# Mutating a nanobody against a bacterial DUF3303 protein

The target is a bacterial DUF3303 domain-containing protein.

Target sequence: MQFMLTWTLHPETFEEALQYFSQLTPEDDREQLGESVTLVGRWNDLVSRTGVAILESDDVSAVNDFCLKWTNVCDMKITPVMNDEKVRALGKSRS

Starting nanobody, numbered sequentially along the chain: QVQLQESGGGLVQPGGSLRLSCAASGTESLSDYVGWYRQAPGKERELVASIISTSRRVYAESVEGRFTISRDNVKNTLYLQMNSLKPEDTAMYYCRDLLAGSWGQGTQVTVSS

Predicted complex (target, then binder):
Amino acid sequence: MQFMLTWTLHPETFEEALQYFSQLTPEDDREQLGESVTLVGRWNDLVSRTGVAILESDDVSAVNDFCLKWTNVCDMKITPVMNDEKVRALGKSRS
Amino acid sequence: QVQLQESGGGLVQPGGSLRLSCAASGTESLSDYVGWYRQAPGKERELVASIISTSRRVYAESVEGRFTISRDNVKNTLYLQMNSLKPEDTAMYYCRDLLAGSWGQGTQVTVSS
Repeated sequence: MQFMLTWTLHPETFEEALQYFSQLTPEDDREQLGESVTLVGRWNDLVSRTGVAILESDDVSAVNDFCLKWTNVCDMKITPVMNDEKVRALGKSRS
Repeated sequence: QVQLQESGGGLVQPGGSLRLSCAASGTESLSDYVGWYRQAPGKERELVASIISTSRRVYAESVEGRFTISRDNVKNTLYLQMNSLKPEDTAMYYCRDLLAGSWGQGTQVTVSS
């Protein structure tokens, strides 16, 4: 199951968070997400302090647990999403 | 909320050692993103050492090999072991928990002969 994670970083902690993020590796990302959550892709808009990621997991609690660690430094939203394959299959079944 | 209190600063001669402690209290434990910062007079606050994950520690180049960051989750305490101290290590040292949004009050370290 896929989730779209969007966030806005708080201005007060933005530079510090950027410095910490700059030191992270893909292995660090895997450790923080845990075995049940996979990062499909992540994009940042540094000018607006926003970003978006696609996470894949069958464990909504694990997705939320990861996100809740960050609530003091950013505002986040988790939205269930469908890839093209699933959208097209759903559309065909509706005809 | 996490409240942070540093201790262990003081006056020490060059080549000496100090161990800083940061006791965390309140309703939550220290987060996975904790560290030590320092600020010398007339300078900007700089990162000294941090723990980013359970096993990953990062150090400023100026202290690598001399300082060791550690934590004790049972005591909810962050430490900085400072060895081979130099006059340029003189600063106010601050404990930081990024995810909790908390700073300590600071503890002074002075290295002079």

All structures and changes in binding described here are computed predictions, and none has been checked by experiment.

Round 1. Predicted binding deteriorates sharply after R56L in the nanobody's CDR2. The arginine forms a salt bridge with target D28 and a hydrogen bond to the backbone of target Q23. A leucine side chain can do neither, which may be why the mutant cannot be placed reliably on the target. The starting design remains the current lead.

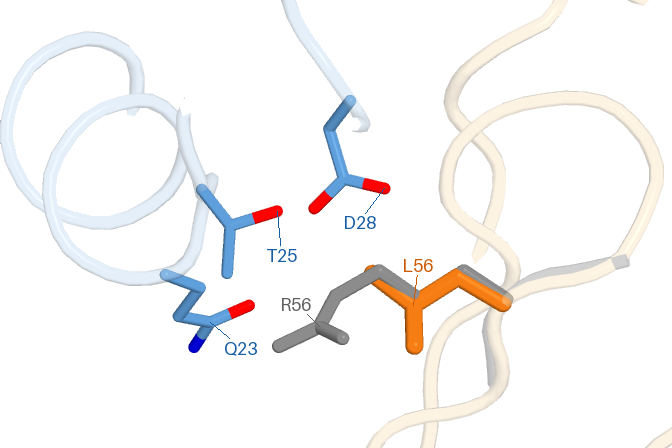
R56L beside target Q23, T25 and D28, with the old side chain gray, the new one orange and target residues blue. Here and below, any dashes link polar atoms that lie close in one sampled model; only those that persist from model to model count as bonds in the text.

Round 2. A binder combining D32N in CDR1 with L99F and A100T in CDR3 is predicted to bind more weakly than the current lead. Beforehand, D32 pairs with target K69, L99 rests against target K69 and W70, and A100 only grazes target N72. Losing the salt bridge is a plausible cost, but the new pose is uncertain and no single mutation can be blamed.

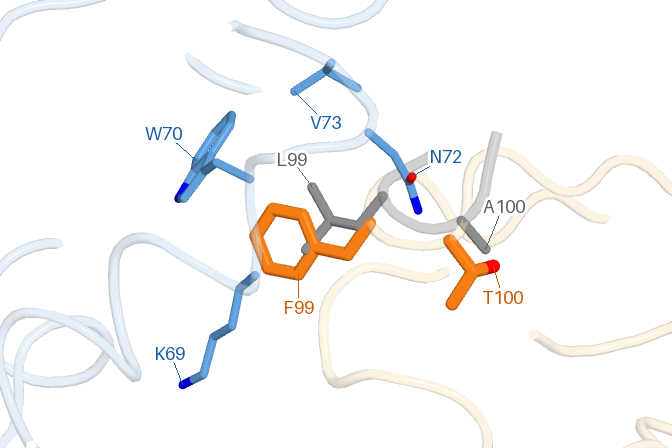
L99F and A100T with target K69, W70, N72 and V73.

Round 3. With I52L in CDR2, the binder is expected to hold the target about as firmly. Leucine keeps the isoleucine's contacts with target Y20 and L24 and also reaches Q23. The patch seems to accept either aliphatic shape, and I52 stays.

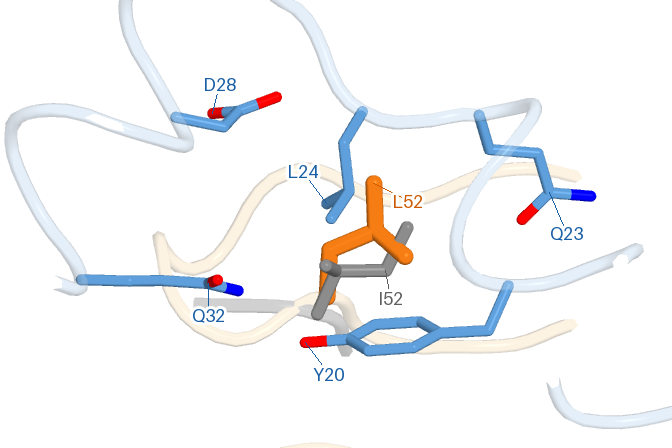
I52L among target Y20, Q23, L24, D28 and Q32.

Round 4. After Y33W in CDR1 with L98P and L99E in CDR3, modelled binding deteriorates. In the current lead, Y33 hydrogen-bonds to target Q32, while the two leucines cover a surface including target Y20, W70 and V73. Proline constrains the backbone and glutamate brings charge to a largely nonpolar contact, but without a trustworthy pose these remain possible explanations only.

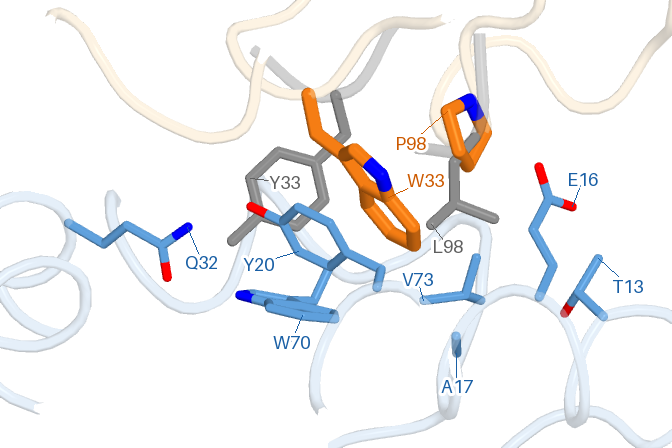
Y33W and L98P with target residues including E16, Y20, Q32 and W70.

Round 5. Carrying S53T in CDR2 with L98F and G101L in CDR3, the binder is predicted to bind more strongly than the current lead. Where serine made only glancing contact, T53 sits against target D28 and hydrogen-bonds to E31. F98 keeps target T13, E16 and V73 and exchanges Y20 for A17, while L101 reaches target N72 and V73 from a previously unengaged position. Binder I52 and T54 also gain hydrogen bonds, to target Y20 and E31 respectively. Larger side chains probably fill the interface better, though the credit cannot be divided. All three mutations are carried forward.

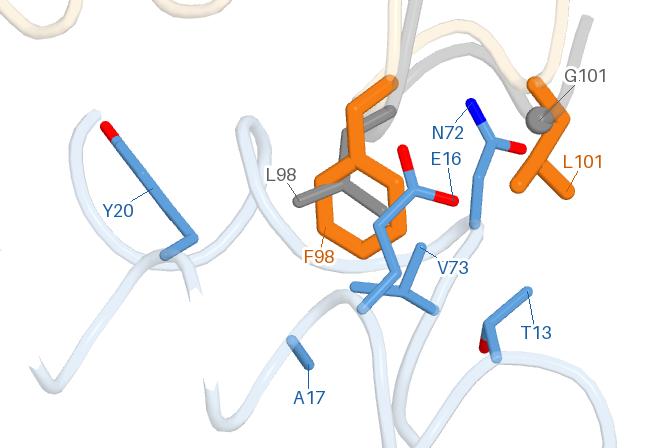
L98F and G101L with target T13, E16, A17, Y20, N72 and V73.

Round 6. With Y33K, the modelled hold on the target is about as firm as before. In the current lead, Y33 now lies against target Y20, and lysine does likewise, presumably through its methylene chain. The ring appears dispensable here, but the mutation is not kept.

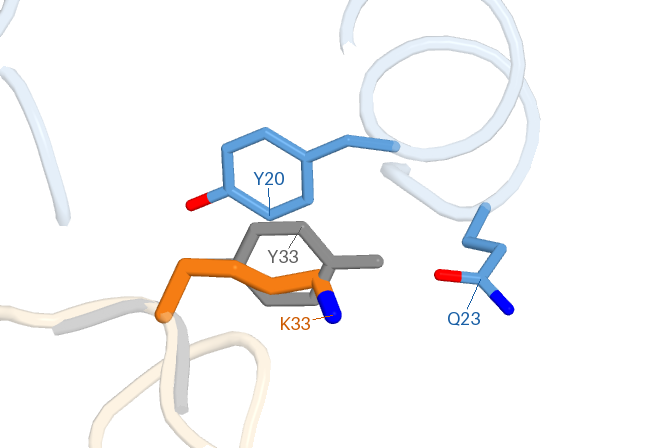
Y33K beside target Y20 and Q23.

Round 7. Computed binding deteriorates after V58L in CDR2 together with F98N. V58 contacts target Q23, which leucine scarcely reaches. F98 spans target T13, E16, A17 and V73, whereas the small, polar asparagine merely brushes E16. Binder L99 also loses its backbone hydrogen bond to target N72. Packing thins at both mutated sites, so either could contribute.

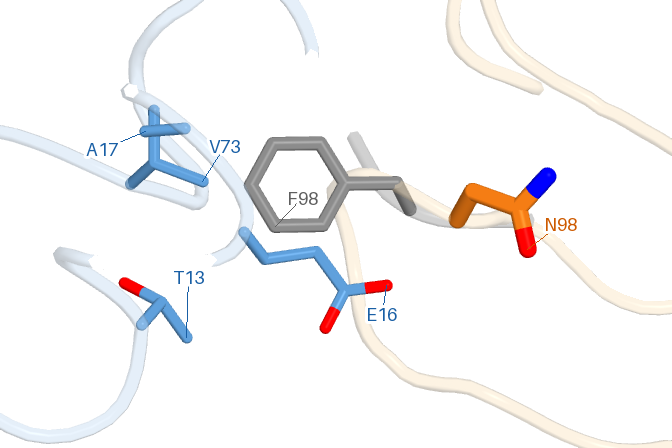
F98N with target T13, E16, A17 and V73.

Round 8. The L99S mutant is predicted to bind more weakly than the current lead. Leucine leans on target W70 and makes a backbone hydrogen bond to N72, while serine only rests against N72. Nearby, binder L101 lets go of target N72 and V73. This suggests that a hydrophobic side chain at 99 helps seat the neighbouring stretch of CDR3.

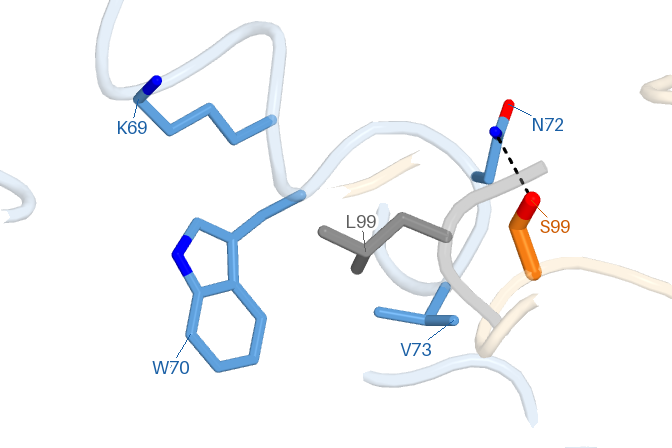
L99S with target K69, W70, N72 and V73.

Round 9. With Y33T, F98G and L99I, the binder is expected to hold the target far less firmly. The original residues contact target Y20, the patch around A17 and V73, and W70, respectively. Glycine removes a whole aromatic side chain and makes the loop more flexible, so it is a natural suspect. However, no dependable pose emerges, and the other two mutations may share the blame.

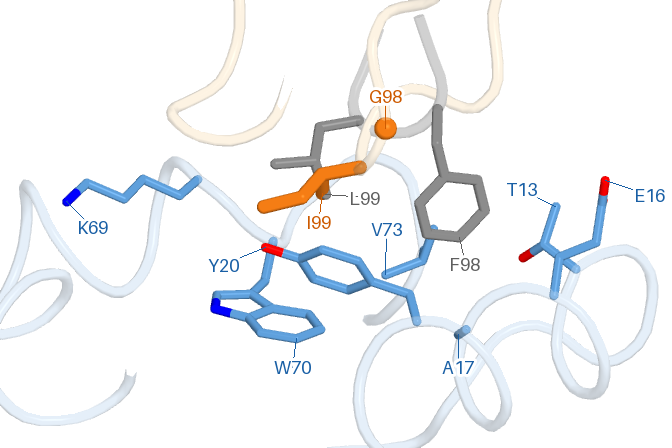
F98G and L99I with target residues including A17, Y20, W70 and V73.

Round 10. After R96Y and F98N, both in CDR3, predicted binding deteriorates. The salt bridge from R96 to target E16 disappears along with the packing of F98, and neither replacement finds a lasting contact. Binder L99 also leaves target W70, and binder L101 leaves N72 and V73, as though much of the loop has loosened.

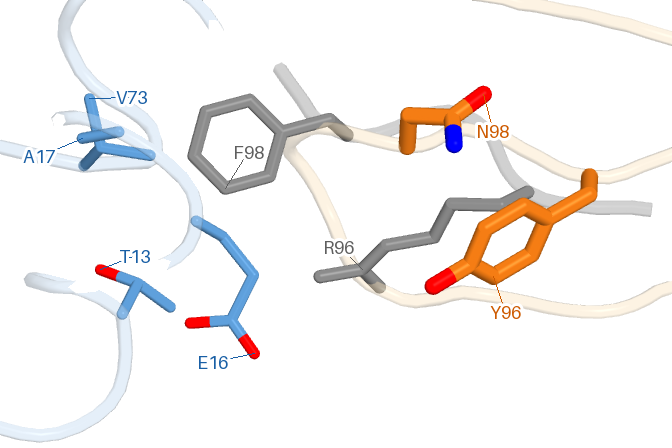
R96Y and F98N with target T13, E16, A17 and V73.

Round 11. With L99F alone, the binder is predicted to bind far more strongly than the current lead. Leucine packs against target W70, whereas phenylalanine reaches Y20, K69, W70 and V73 and preserves the backbone hydrogen bond to N72. The broad ring seems to suit this aromatic and aliphatic surface, outweighing the contact that binder L101 loses with V73. The same mutation was part of the weaker design in round 2, where its companions or the earlier background may have masked its value. F99 is carried forward.

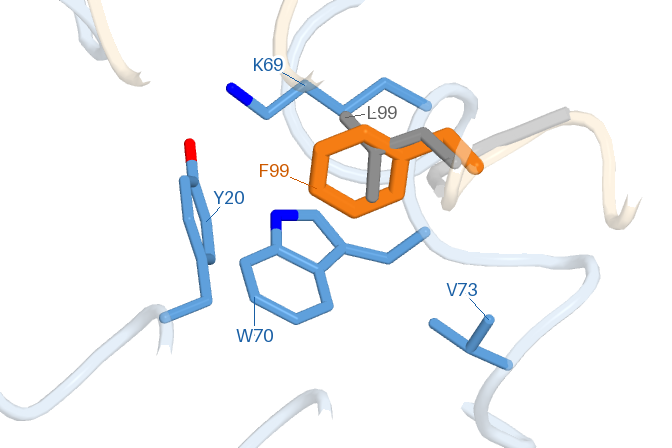
L99F among target Y20, K69, W70 and V73.

Round 12. With F99Q, the modelled binder holds the target far less firmly. Glutamine retains target K69 and W70 and the backbone bond to N72, but gives up Y20 and V73. A flexible, polar side chain apparently cannot replace a ring that bridges the whole site.

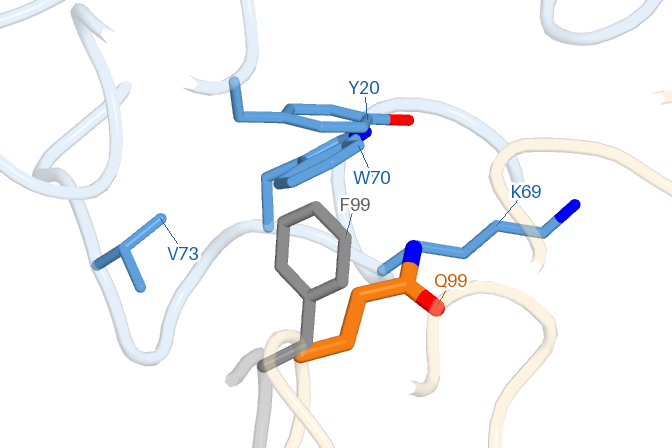
F99Q among target Y20, K69, W70 and V73.

Round 13. Computed binding deteriorates after Y33A, I52P and L101G together. A33 and P52 both still touch target Y20, but proline drops the isoleucine's contact with Q23. Glycine gives up the leucine's contact with target N72, and binder F99 loses target V73. Reduced packing in CDR2, CDR3 or both could account for the decline.

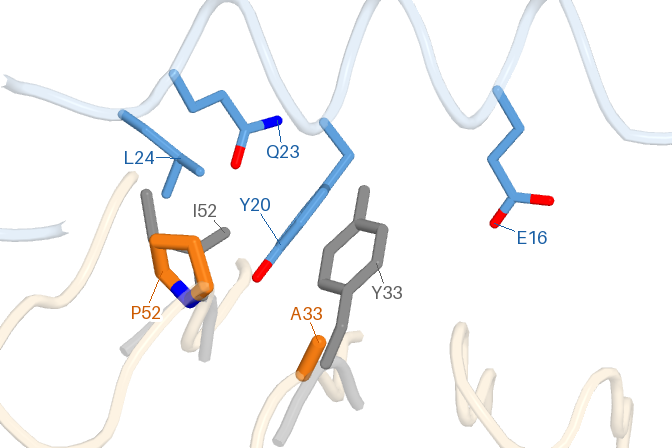
I52P and Y33A with target E16, Y20, Q23 and L24.

Round 14. Pairing Y33A with I52V gives a binder expected to bind about as strongly as the current lead. Alanine still meets target Y20, and valine keeps Y20 and Q23 while adding L24. Binder F99 again loses target V73, so the decline in round 13 more likely reflects I52P or L101G than that loss or Y33A. The current lead is unchanged.

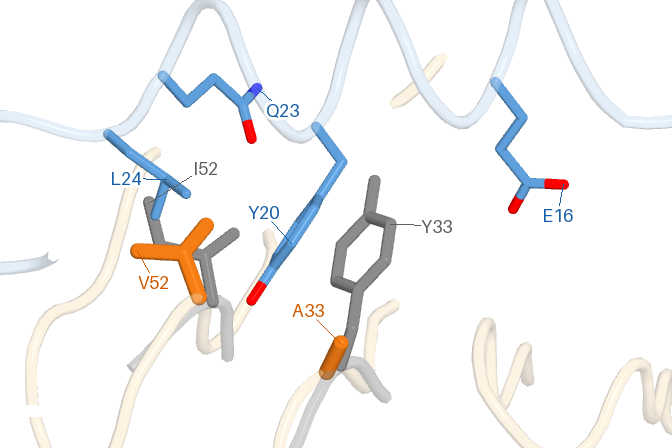
I52V and Y33A with target E16, Y20, Q23 and L24.

Round 15. With F98I and F99L, the predicted hold on the target is much weaker. The two rings together cover target T13, E16, A17, Y20, K69, W70 and V73. The mutant's placement is too uncertain to assign contacts. Both replacements are hydrophobic, so size and shape probably matter here too, in keeping with round 11.

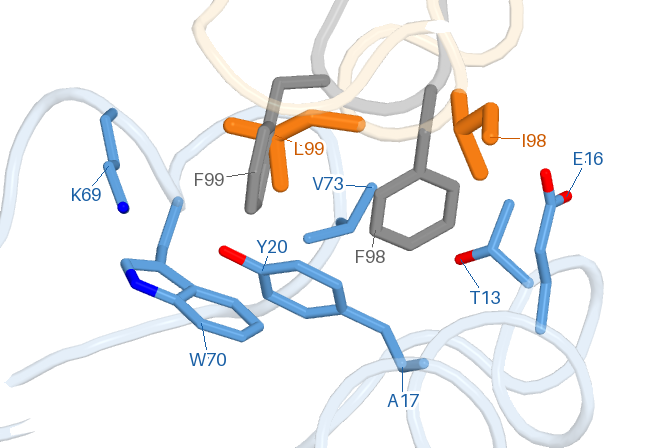
F98I and F99L, laid onto the earlier design's pose, with target residues including A17, Y20, W70 and V73.

Round 16. Modelled binding remains comparable after R57T in CDR2. Unlike neighbouring binder R56, neither arginine nor threonine at 57 engages the target consistently, which likely explains the indifference. R57 stays.

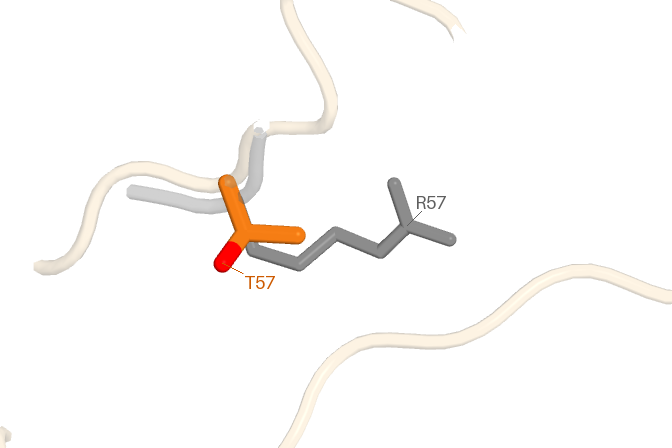
R57T, with no target residue near enough to be drawn.

Round 17. A binder with D32S, R56K and R96I is predicted to bind more weakly than the current lead. Lysine preserves the salt bridge to target D28 and the hydrogen bond to the Q23 backbone. S32, however, trades a salt bridge with target K69 for a hydrogen bond to its backbone, and I96 abandons target E16. Binder F98 also loses much of its packing. The missing charge pairs look a likelier cause than R56K, though none of these mutations is tested alone.

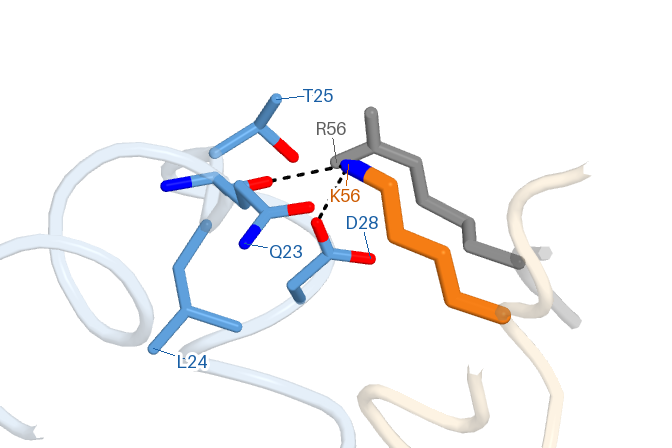
R56K beside target Q23, L24, T25 and D28.

Round 18. With I52V and T54P in CDR2, the binder is expected to hold the target more firmly. Valine again adds target L24 to Y20 and Q23. Proline gives up the threonine's hydrogen bond to target E31, but the backbone of binder S55 gains one to E31, and binder Y33 and S50 both gain hydrogen bonds to target Q23. Proline may settle the loop in a favourable shape, although neither mutation is isolated. Both are kept.

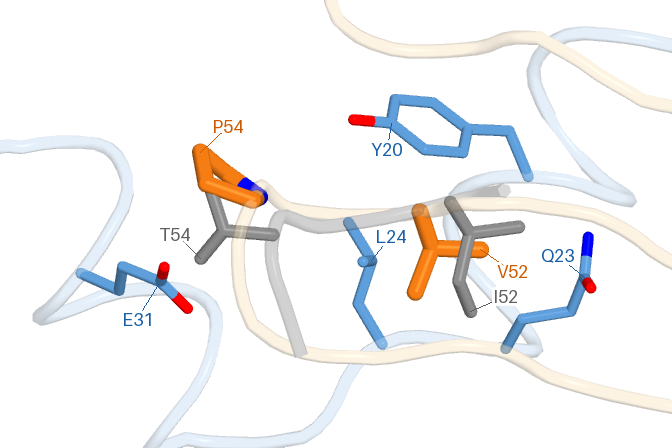
I52V and T54P with target Y20, Q23, L24 and E31.

The best design overall is the one from round 18, carrying I52V, S53T, T54P, L98F, L99F and G101L. It is predicted to bind far more strongly than the starting nanobody, and its interface is modelled with confidence.

Final sequence: QVQLQESGGGLVQPGGSLRLSCAASGTESLSDYVGWYRQAPGKERELVASIVTPSRRVYAESVEGRFTISRDNVKNTLYLQMNSLKPEDTAMYYCRDFFALSWGQGTQVTVSS

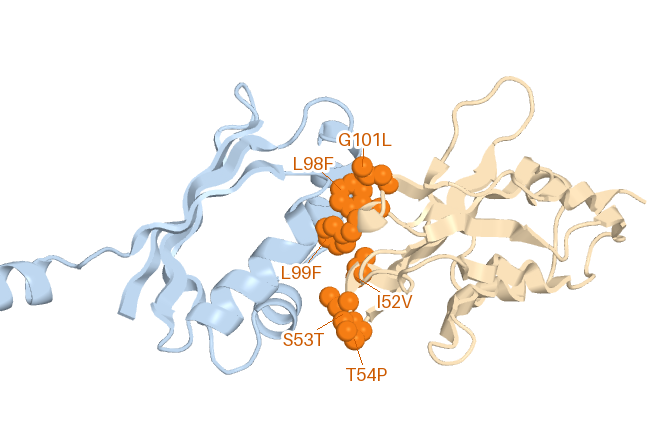
The final complex, with the target pale blue, the binder pale orange and side chains that differ from the start shown as orange spheres.

Against this target, the predictions favour aromatic bulk in CDR3. The clearest case is binder F99, which spans target Y20, K69, W70 and V73 and does much better than leucine or glutamine. Binder F98 and L101 extend the packing to target A17 and N72, though their support comes only from combined mutations. Around this core, the preferred designs keep complementary charges: binder D32 for target K69, R56 for target D28, and R96 for target E16, which also takes a hydrogen bond from framework Y37.

In CDR2, the models favour an aliphatic residue at 52 against target Y20 and L24, with valine doing best in company with P54. Hydrogen bonds complete this side, from binder T53 and S55 to target E31 and from binder S50 and Y33 to target Q23. Binder positions 33 and 57 tolerate some change. The predictions argue against small or polar residues at 98 and 99, against exchanging both rings for aliphatic side chains, and against removing the salt bridges.